# An antibody Fv against the B5 domain of phenylalanine–tRNA ligase

The target was the B5 domain of the beta subunit of Haemophilus ducreyi phenylalanine–tRNA ligase, the enzyme that attaches phenylalanine to its tRNA.

Target sequence: PKQPIIRLRRTKLDSVIGHYIEDRLVTDILVRLGLNVTCENDGWIATVPSWRFDLEIEEDLIEEIARIYGYNRIPN

The binder was an antibody Fv, numbered here sequentially along each chain.

Starting design: VH: QITLKESGPTLVKPTQTLTLTCTVSGFSRTRPYDNWIRQPPGKALEWLGVINYKDDTLYNAAFMSRLTITKDNSKNQVVLTMNNMDPVDTATYYCARAVGIRLRGSLDYWGQGTLVTVSS VL: DIQMTQSPSSLSASVGDRVTITCKASQDIFLYLAWYQQKPGKAPKLLIYDVSKRATGVPDRFSGSGYGTDFTFTISSLQPEDIATYFCQQSLPTFTTFGQGTKLEIK

The predicted pose of the binder on its target:
Amino acid sequence: PKQPIIRLRRTKLDSVIGHYIEDRLVTDILVRLGLNVTCENDGWIATVPSWRFDLEIEEDLIEEIARIYGYNRIPN
Amino acid sequence: QITLKESGPTLVKPTQTLTLTCTVSGFSRTRPYDNWIRQPPGKALEWLGVINYKDDTLYNAAFMSRLTITKDNSKNQVVLTMNNMDPVDTATYYCARAVGIRLRGSLDYWGQGTLVTVSS
Amino acid sequence: DIQMTQSPSSLSASVGDRVTITCKASQDIFLYLAWYQQKPGKAPKLLIYDVSKRATGVPDRFSGSGYGTDFTFTISSLQPEDIATYFCQQSLPTFTTFGQGTKLEIK
């Protein structure tokens, strides 16, 4: 079983989201989704467990972050 | 519009192997995730496994020793094989596809289901 | 495995009533929660995904809310055609699990 390693760039995340999300929150989201994550100066290195075969590229991680972050910010 | 239909035997004897085929009709430019789910009479739905567009599979741990999901893309079919059937495996078996909610397991297309009875 | 606990197990209500069904996850599933309607003899039909988003063609009387572990499904004004069993599903893209269901009947 493959365990892809995805590099998530801070600049790409910021560009796609259009909003700054602090490093701790981004890391927390990724870890709680089951990823093994290392935070770096300019991004994150995420190791994807084999049971998340839907996560293959950087854009997949950004989509998950955007979805979780955006929902948390929407008042009811 | 995508349509899924399960086909295969409705009666299986204990210890036999069940093979069910899900035939997919209609076109979509998507990355499908095709699932098999079963429902014993009067009970909750029970997820069996999934196969993606690259033929990667993942199975419910409770069934993985006797469960195989494959695809025949030439016939637009997703095939479930389940070994060593037992009367407790009596259930309606569904195939279902996640396409409109991509990559997250919500199942927006379901087949009609087929009841499989396991009995002597 | 993530356990999904639904309540109540059965419910009887009148046409026009507001109906509420709850679902609890044994661990944080963020917004990965879907609701299904299953009528007797039929396959389940997806009503709500991502906690609160209605699937195509689903009437606006059906709604959902929640986040994390506690989720609610609401029918704002019950109609005769809503008699069914309702299920929640944790829809994380891997080991999906379903609640036991809530059988809804109309008085």

The site on the target combined a loop region (S50 to D54, E56 and I57) with a helical surface (R32, L33, D60, E63, E64, R67, I68, Y71 and N72). All structures and binding outcomes described here came from computation, and none was measured. Each candidate was made from the working design, the best one up to that point, and compared with it.

## Heavy-chain loops and the target's acidic residues

Candidate 1 carried heavy-chain N52->F/R102->L/R104->K and ranked about level with the starting design. Heavy-chain F52 lay against target F53 as the asparagine had, and L102 made a backbone hydrogen bond to target R67. Where the arginine had only grazed the target, heavy-chain K104 formed salt bridges with target D54 and E64, but it also approached the positive target R52. Gains and costs may have cancelled, and the mutations were dropped.

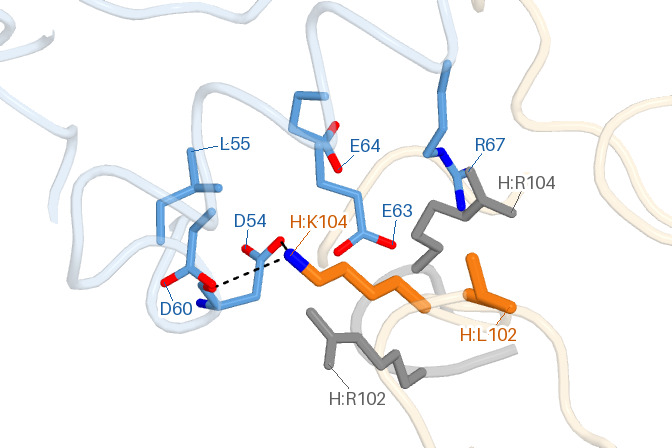
Heavy-chain R104->K/R102->L near target D54, E63, E64 and R67, with old side chains in gray, new ones in orange and target residues in blue. These views use one predicted model apiece and draw its polar contacts as dashes; only those that persist from model to model count as bonds in the text.

Heavy-chain R104->Y, alone in candidate 2, left predicted affinity essentially unchanged. The tyrosine rested on target F53 and D54 and hydrogen-bonded to the backbone of target W51. Heavy-chain R102 gained a salt bridge with target D60, while heavy-chain Y33 lost target D54. The added contacts brought no net benefit, so the starting design stayed.

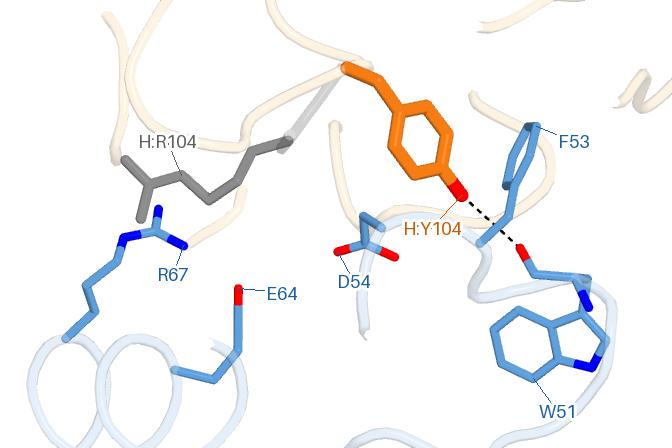
Heavy-chain R104->Y with target W51, F53 and D54.

Candidate 3, heavy-chain K54->R, also scored alongside the working design and was set aside. Lysine and arginine each formed a salt bridge with target E56, suggesting that either positive side chain could serve here.

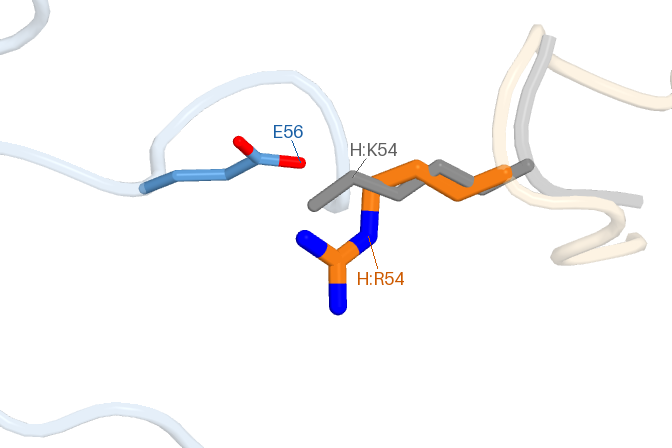
Heavy-chain K54->R beside target E56.

## CDR-L1 and the target helices

With light-chain L31->I, candidate 4 ranked about the same. Isoleucine, which branches closer to the backbone, kept the contacts with target R67 and Y71 but no longer reached I68, and light-chain F30 came away from target L33. That packing appeared dispensable, but with nothing gained, leucine stayed.

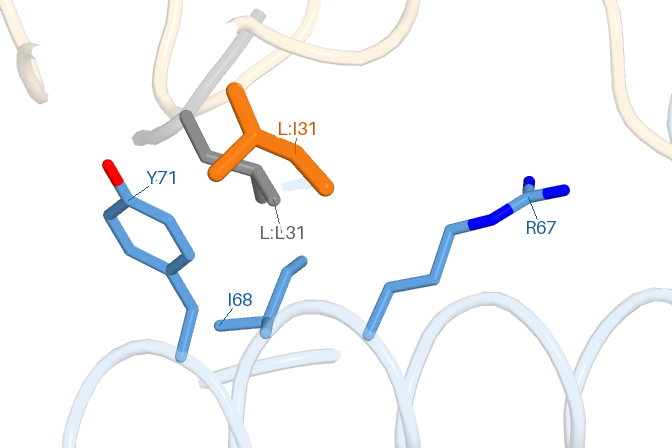
Light-chain L31->I with target R67, I68 and Y71.

Candidate 5 combined heavy-chain K54->L/light-chain Y32->K, and predicted affinity fell sharply. Previously, heavy-chain K54 had paired with target E56, and light-chain Y32 had touched target L33 and hydrogen-bonded to E64. The candidate could not be placed reliably on the target, so its contacts were unknown. Losing the charge pair, the aromatic ring or both could have been responsible.

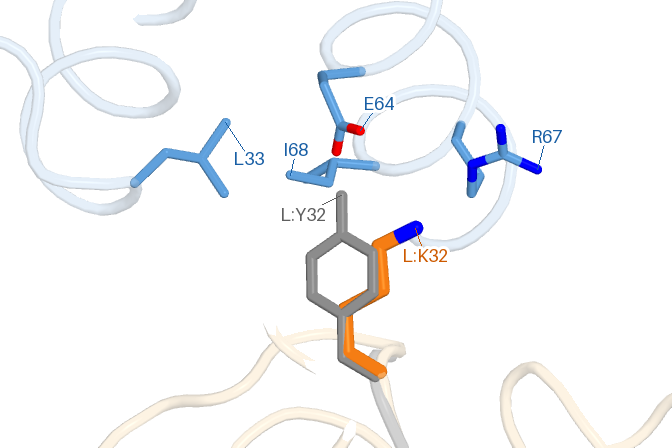
Light-chain Y32->K, laid onto the earlier design's pose, near target L33, E64, R67 and I68.

## CDR-H3, CDR-L3 and their neighbours

Heavy-chain I101->R/light-chain L92->F made candidate 6, which ranked higher and became the working design. Neither original residue had held a steady contact. Heavy-chain R101 now formed salt bridges with target D60 and E63, acids about a helical turn apart, while light-chain F92 settled against target R32 and L33. Both charge pairing and added nonpolar packing were plausible benefits, and their shares could not be separated.

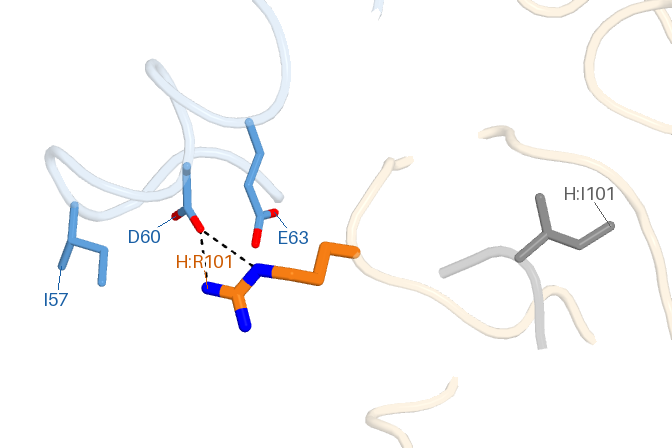
Heavy-chain I101->R near target I57, D60 and E63, with the old binder laid onto the new pose.

In candidate 7, heavy-chain G100->R/light-chain F30->I/light-chain T94->N, predicted affinity rose, and all three mutations were carried forward. Heavy-chain R100 reached target D60, which glycine had no side chain to do. Light-chain I30, in CDR-L1, preserved the packing on target R32 and I68. Light-chain T94 had simply leaned on target W51, whereas N94 hydrogen-bonded to that residue's backbone and to target D54. An amide can both donate and accept hydrogen bonds, which may have suited this loop, although no mutation was isolated.

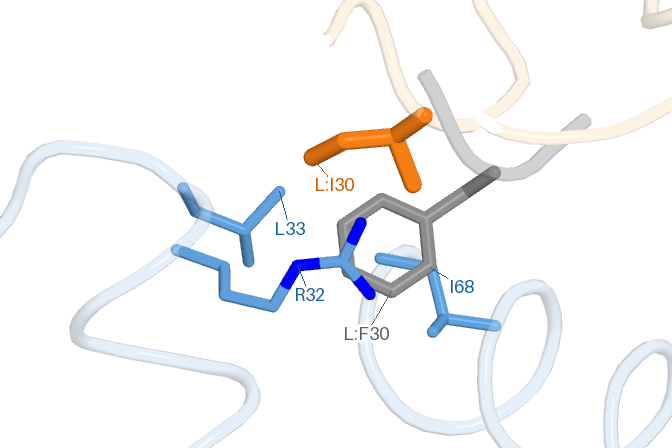
Light-chain F30->I with target R32, L33 and I68.

Candidate 8 introduced heavy-chain Y53->K/light-chain N94->Y and scored below the working design. Heavy-chain Y53, in CDR-H2, had hydrogen-bonded to target E56, but lysine found no lasting partner despite its complementary charge. Light-chain Y94 exchanged the asparagine's hydrogen bonds for packing on target F53 and D54. Either loss of polar contact could have explained the drop.

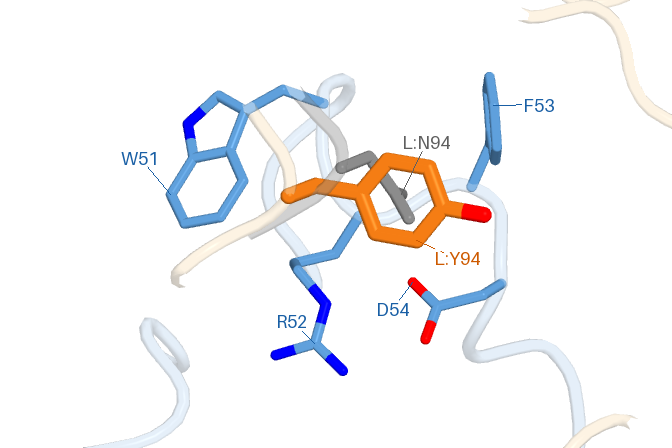
Light-chain N94->Y beside target W51, R52, F53 and D54.

Light-chain P93->S, the only mutation in candidate 9, scored above the working design and was kept. Proline had contacted target W51 and R52, including a backbone hydrogen bond to R52, while serine touched only W51. Elsewhere, heavy-chain R104 gained a salt bridge with target D54 but drew near the positive target R52. The contacts did not clearly explain the gain; releasing proline's backbone constraint may have let the loop settle better.

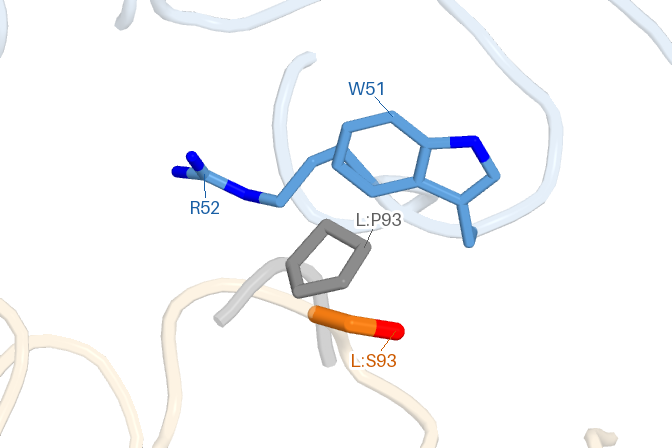
Light-chain P93->S with target W51 and R52.

## CDR-H2 and CDR-H3 along the acidic stretch

Candidate 10 carried heavy-chain N52->Y/heavy-chain T57->K/light-chain V51->A and ranked higher, replacing the working design. Heavy-chain N52 had touched only target F53; the larger tyrosine extended across F53, D54 and E56 and hydrogen-bonded to E56. Heavy-chain K57 remained at the fringe, and light-chain A51 sat more closely against target Y71 than valine had. The tyrosine offered the most visible explanation, though it was not tested alone.

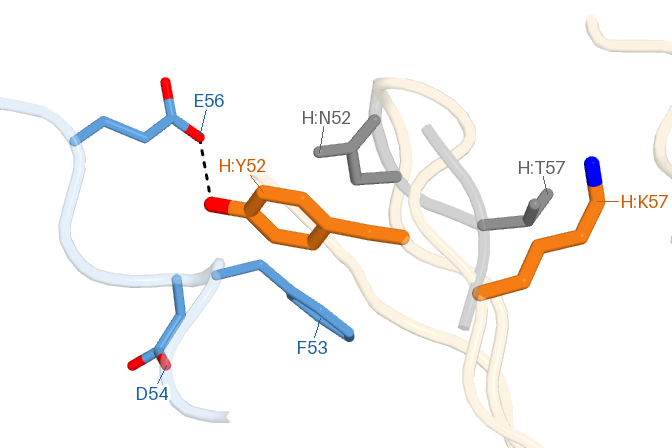
Heavy-chain N52->Y/T57->K near target F53, D54 and E56.

For candidate 11, heavy-chain Y52->N/R104->K, predicted affinity fell. The restored asparagine reached only target F53, and heavy-chain R31 and Y53 also lost packing on target E56. Heavy-chain K104 stayed near the positive target R52 without the arginine's salt bridge to target D54. This fitted a useful role for heavy-chain Y52, but the lysine could have contributed too.

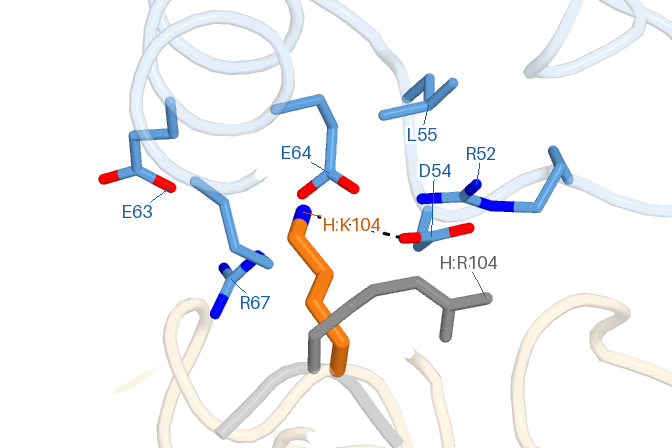
Heavy-chain R104->K among target R52, D54, E64 and R67.

Candidate 12, heavy-chain R101->V, ranked roughly even with the working design and was not adopted. Valine gave up the salt bridges with target D60 and E63 and only brushed E63, while heavy-chain R102 moved against that residue. Those bridges therefore seemed to add little in this background, perhaps because exposed charge pairs compete with water, or because nearby arginines compensated.

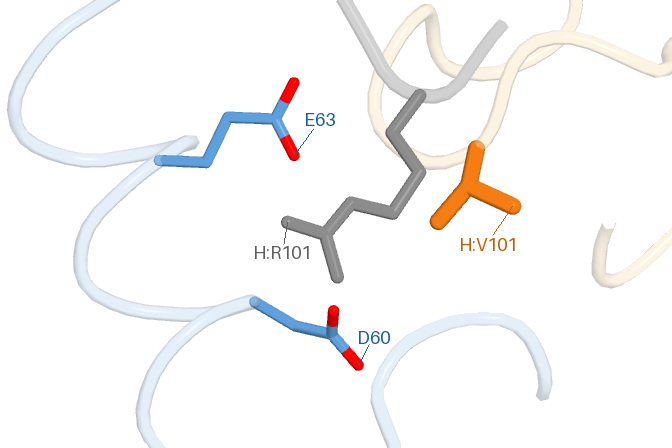
Heavy-chain R101->V with target D60 and E63.

## The target loop and the helical face around R67

Candidate 13 carried light-chain L31->W/Y32->W/N94->I and scored far below the working design. Light-chain L31 and Y32 had fitted against the target helices, with Y32 hydrogen-bonding to target E64. Light-chain N94 had bonded to the backbone of target W51, R52 and F53 and to D54. No dependable binding arrangement emerged, so crowding by the tryptophans and loss of the amide remained only possible causes.

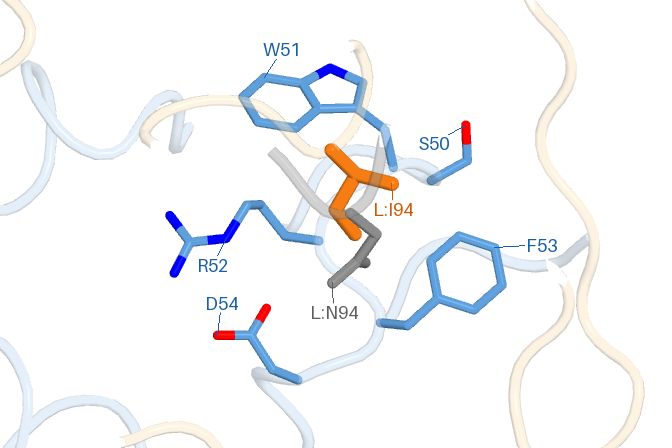
Light-chain N94->I beside the target loop from S50 to D54.

With heavy-chain D56->K/heavy-chain R104->K/light-chain N94->T, candidate 14 ranked much lower. Heavy-chain K56 added a salt bridge with target E56, and heavy-chain K104 retained the one with target D54. Light-chain T94 kept some backbone bonding but lost the hydrogen bonds to target D54 and the R52 backbone, and heavy-chain R31 lost its bridge to target D60. The new charge pair apparently could not offset these losses.

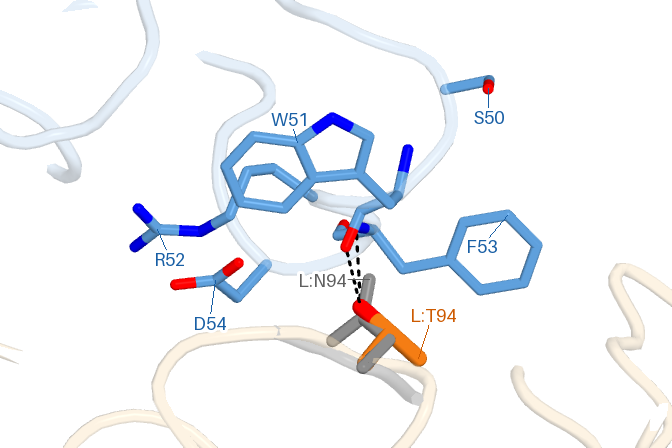
Light-chain N94->T with target S50, W51, R52, F53 and D54.

Candidate 15 brought together heavy-chain R31->A/heavy-chain Y33->W/light-chain S52->V, and predicted affinity fell steeply. In CDR-H1, alanine removed the arginine's salt bridges with target E56 and D60, and tryptophan lay on target D54 where tyrosine had met F53. Heavy-chain Y52 and Y53 both lost their hydrogen bonds to target E56. Light-chain V52 gained packing on target Y71, but the disruption around E56 probably outweighed it.

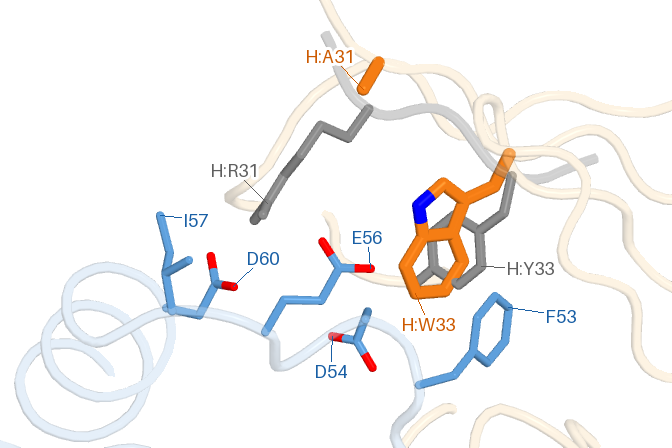
Heavy-chain R31->A/Y33->W near target F53, D54, E56 and D60.

The single mutation light-chain D50->I put candidate 16 far below the working design. In CDR-L2, isoleucine still lay against target R67 but could not replace the aspartate's salt bridge. Heavy-chain R104 also came close to that positive residue, and heavy-chain R31 lost its bridge to target D60. Target R67 appeared to need an opposite charge, for which nonpolar contact was a poor substitute.

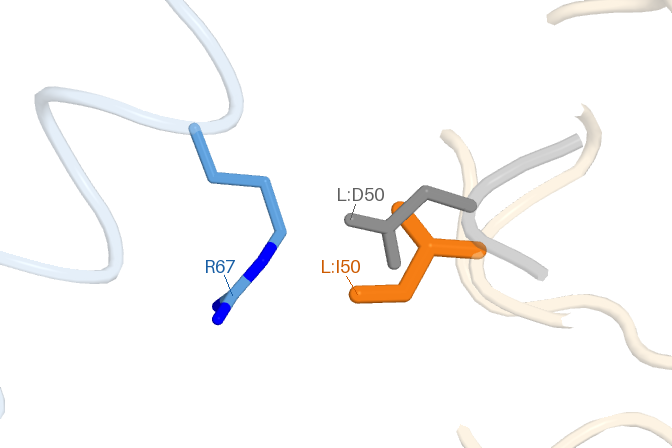
Light-chain D50->I beside target R67.

Candidate 17, heavy-chain L103->W/light-chain N94->V, ranked far lower. Heavy-chain position 103 had little contact with the target either before or after. Light-chain V94 kept its packing and main-chain hydrogen bond with target W51 but lost the bonds to R52, F53 and D54, while heavy-chain Y52 lost its hydrogen bond to target E56. The missing amide was the likelier cause, though an indirect effect of the tryptophan could not be excluded.

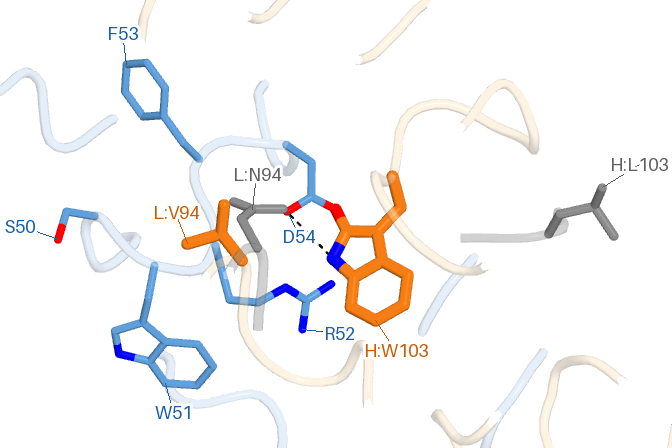
Light-chain N94->V/heavy-chain L103->W with the target loop from S50 to D54.

## The whole interface

Candidate 10 was the best design overall, ranking far above the start with a confidently predicted interface. It carried heavy-chain N52->Y/T57->K/G100->R/I101->R and light-chain F30->I/V51->A/L92->F/P93->S/T94->N.

Final design: VH: QITLKESGPTLVKPTQTLTLTCTVSGFSRTRPYDNWIRQPPGKALEWLGVIYYKDDKLYNAAFMSRLTITKDNSKNQVVLTMNNMDPVDTATYYCARAVRRRLRGSLDYWGQGTLVTVSS VL: DIQMTQSPSSLSASVGDRVTITCKASQDIILYLAWYQQKPGKAPKLLIYDASKRATGVPDRFSGSGYGTDFTFTISSLQPEDIATYFCQQSFSNFTTFGQGTKLEIK

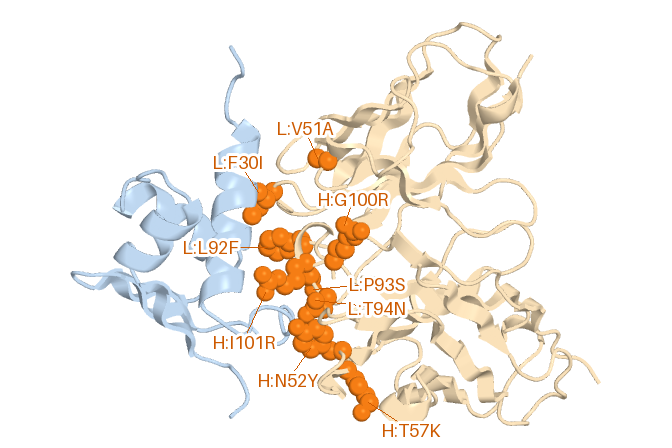
The final complex, with the target in pale blue, the binder in pale orange and side chains that differ from the start as orange spheres.

At the target loop, the predictions favored aromatic packing combined with well-placed hydrogen bonds. Heavy-chain Y33 and Y52 covered target F53, while heavy-chain R31, Y52, Y53 and a positive residue at 54 surrounded target E56. In the light chain, serine was preferred to proline at 93 and asparagine appeared best at 94. Every candidate that replaced that asparagine ranked lower, although each also carried other mutations.

On the helices, the predictions favored an acid at light-chain 50 opposite target R67, the clearest requirement shown by a single mutation. The best design also had tyrosine at light-chain 32 against target E64, and nonpolar side chains at light-chain 30, 31 and 92. Heavy-chain 101 and 104 were more tolerant, accepting valine and tyrosine respectively in the backgrounds tested.

The changes to avoid, by these predictions, were those that traded a fitted polar contact for nonpolar bulk, stripped partners from target E56, or replaced light-chain Y32, though the last two were seen only in combinations. An extra salt bridge did not by itself ensure higher predicted affinity.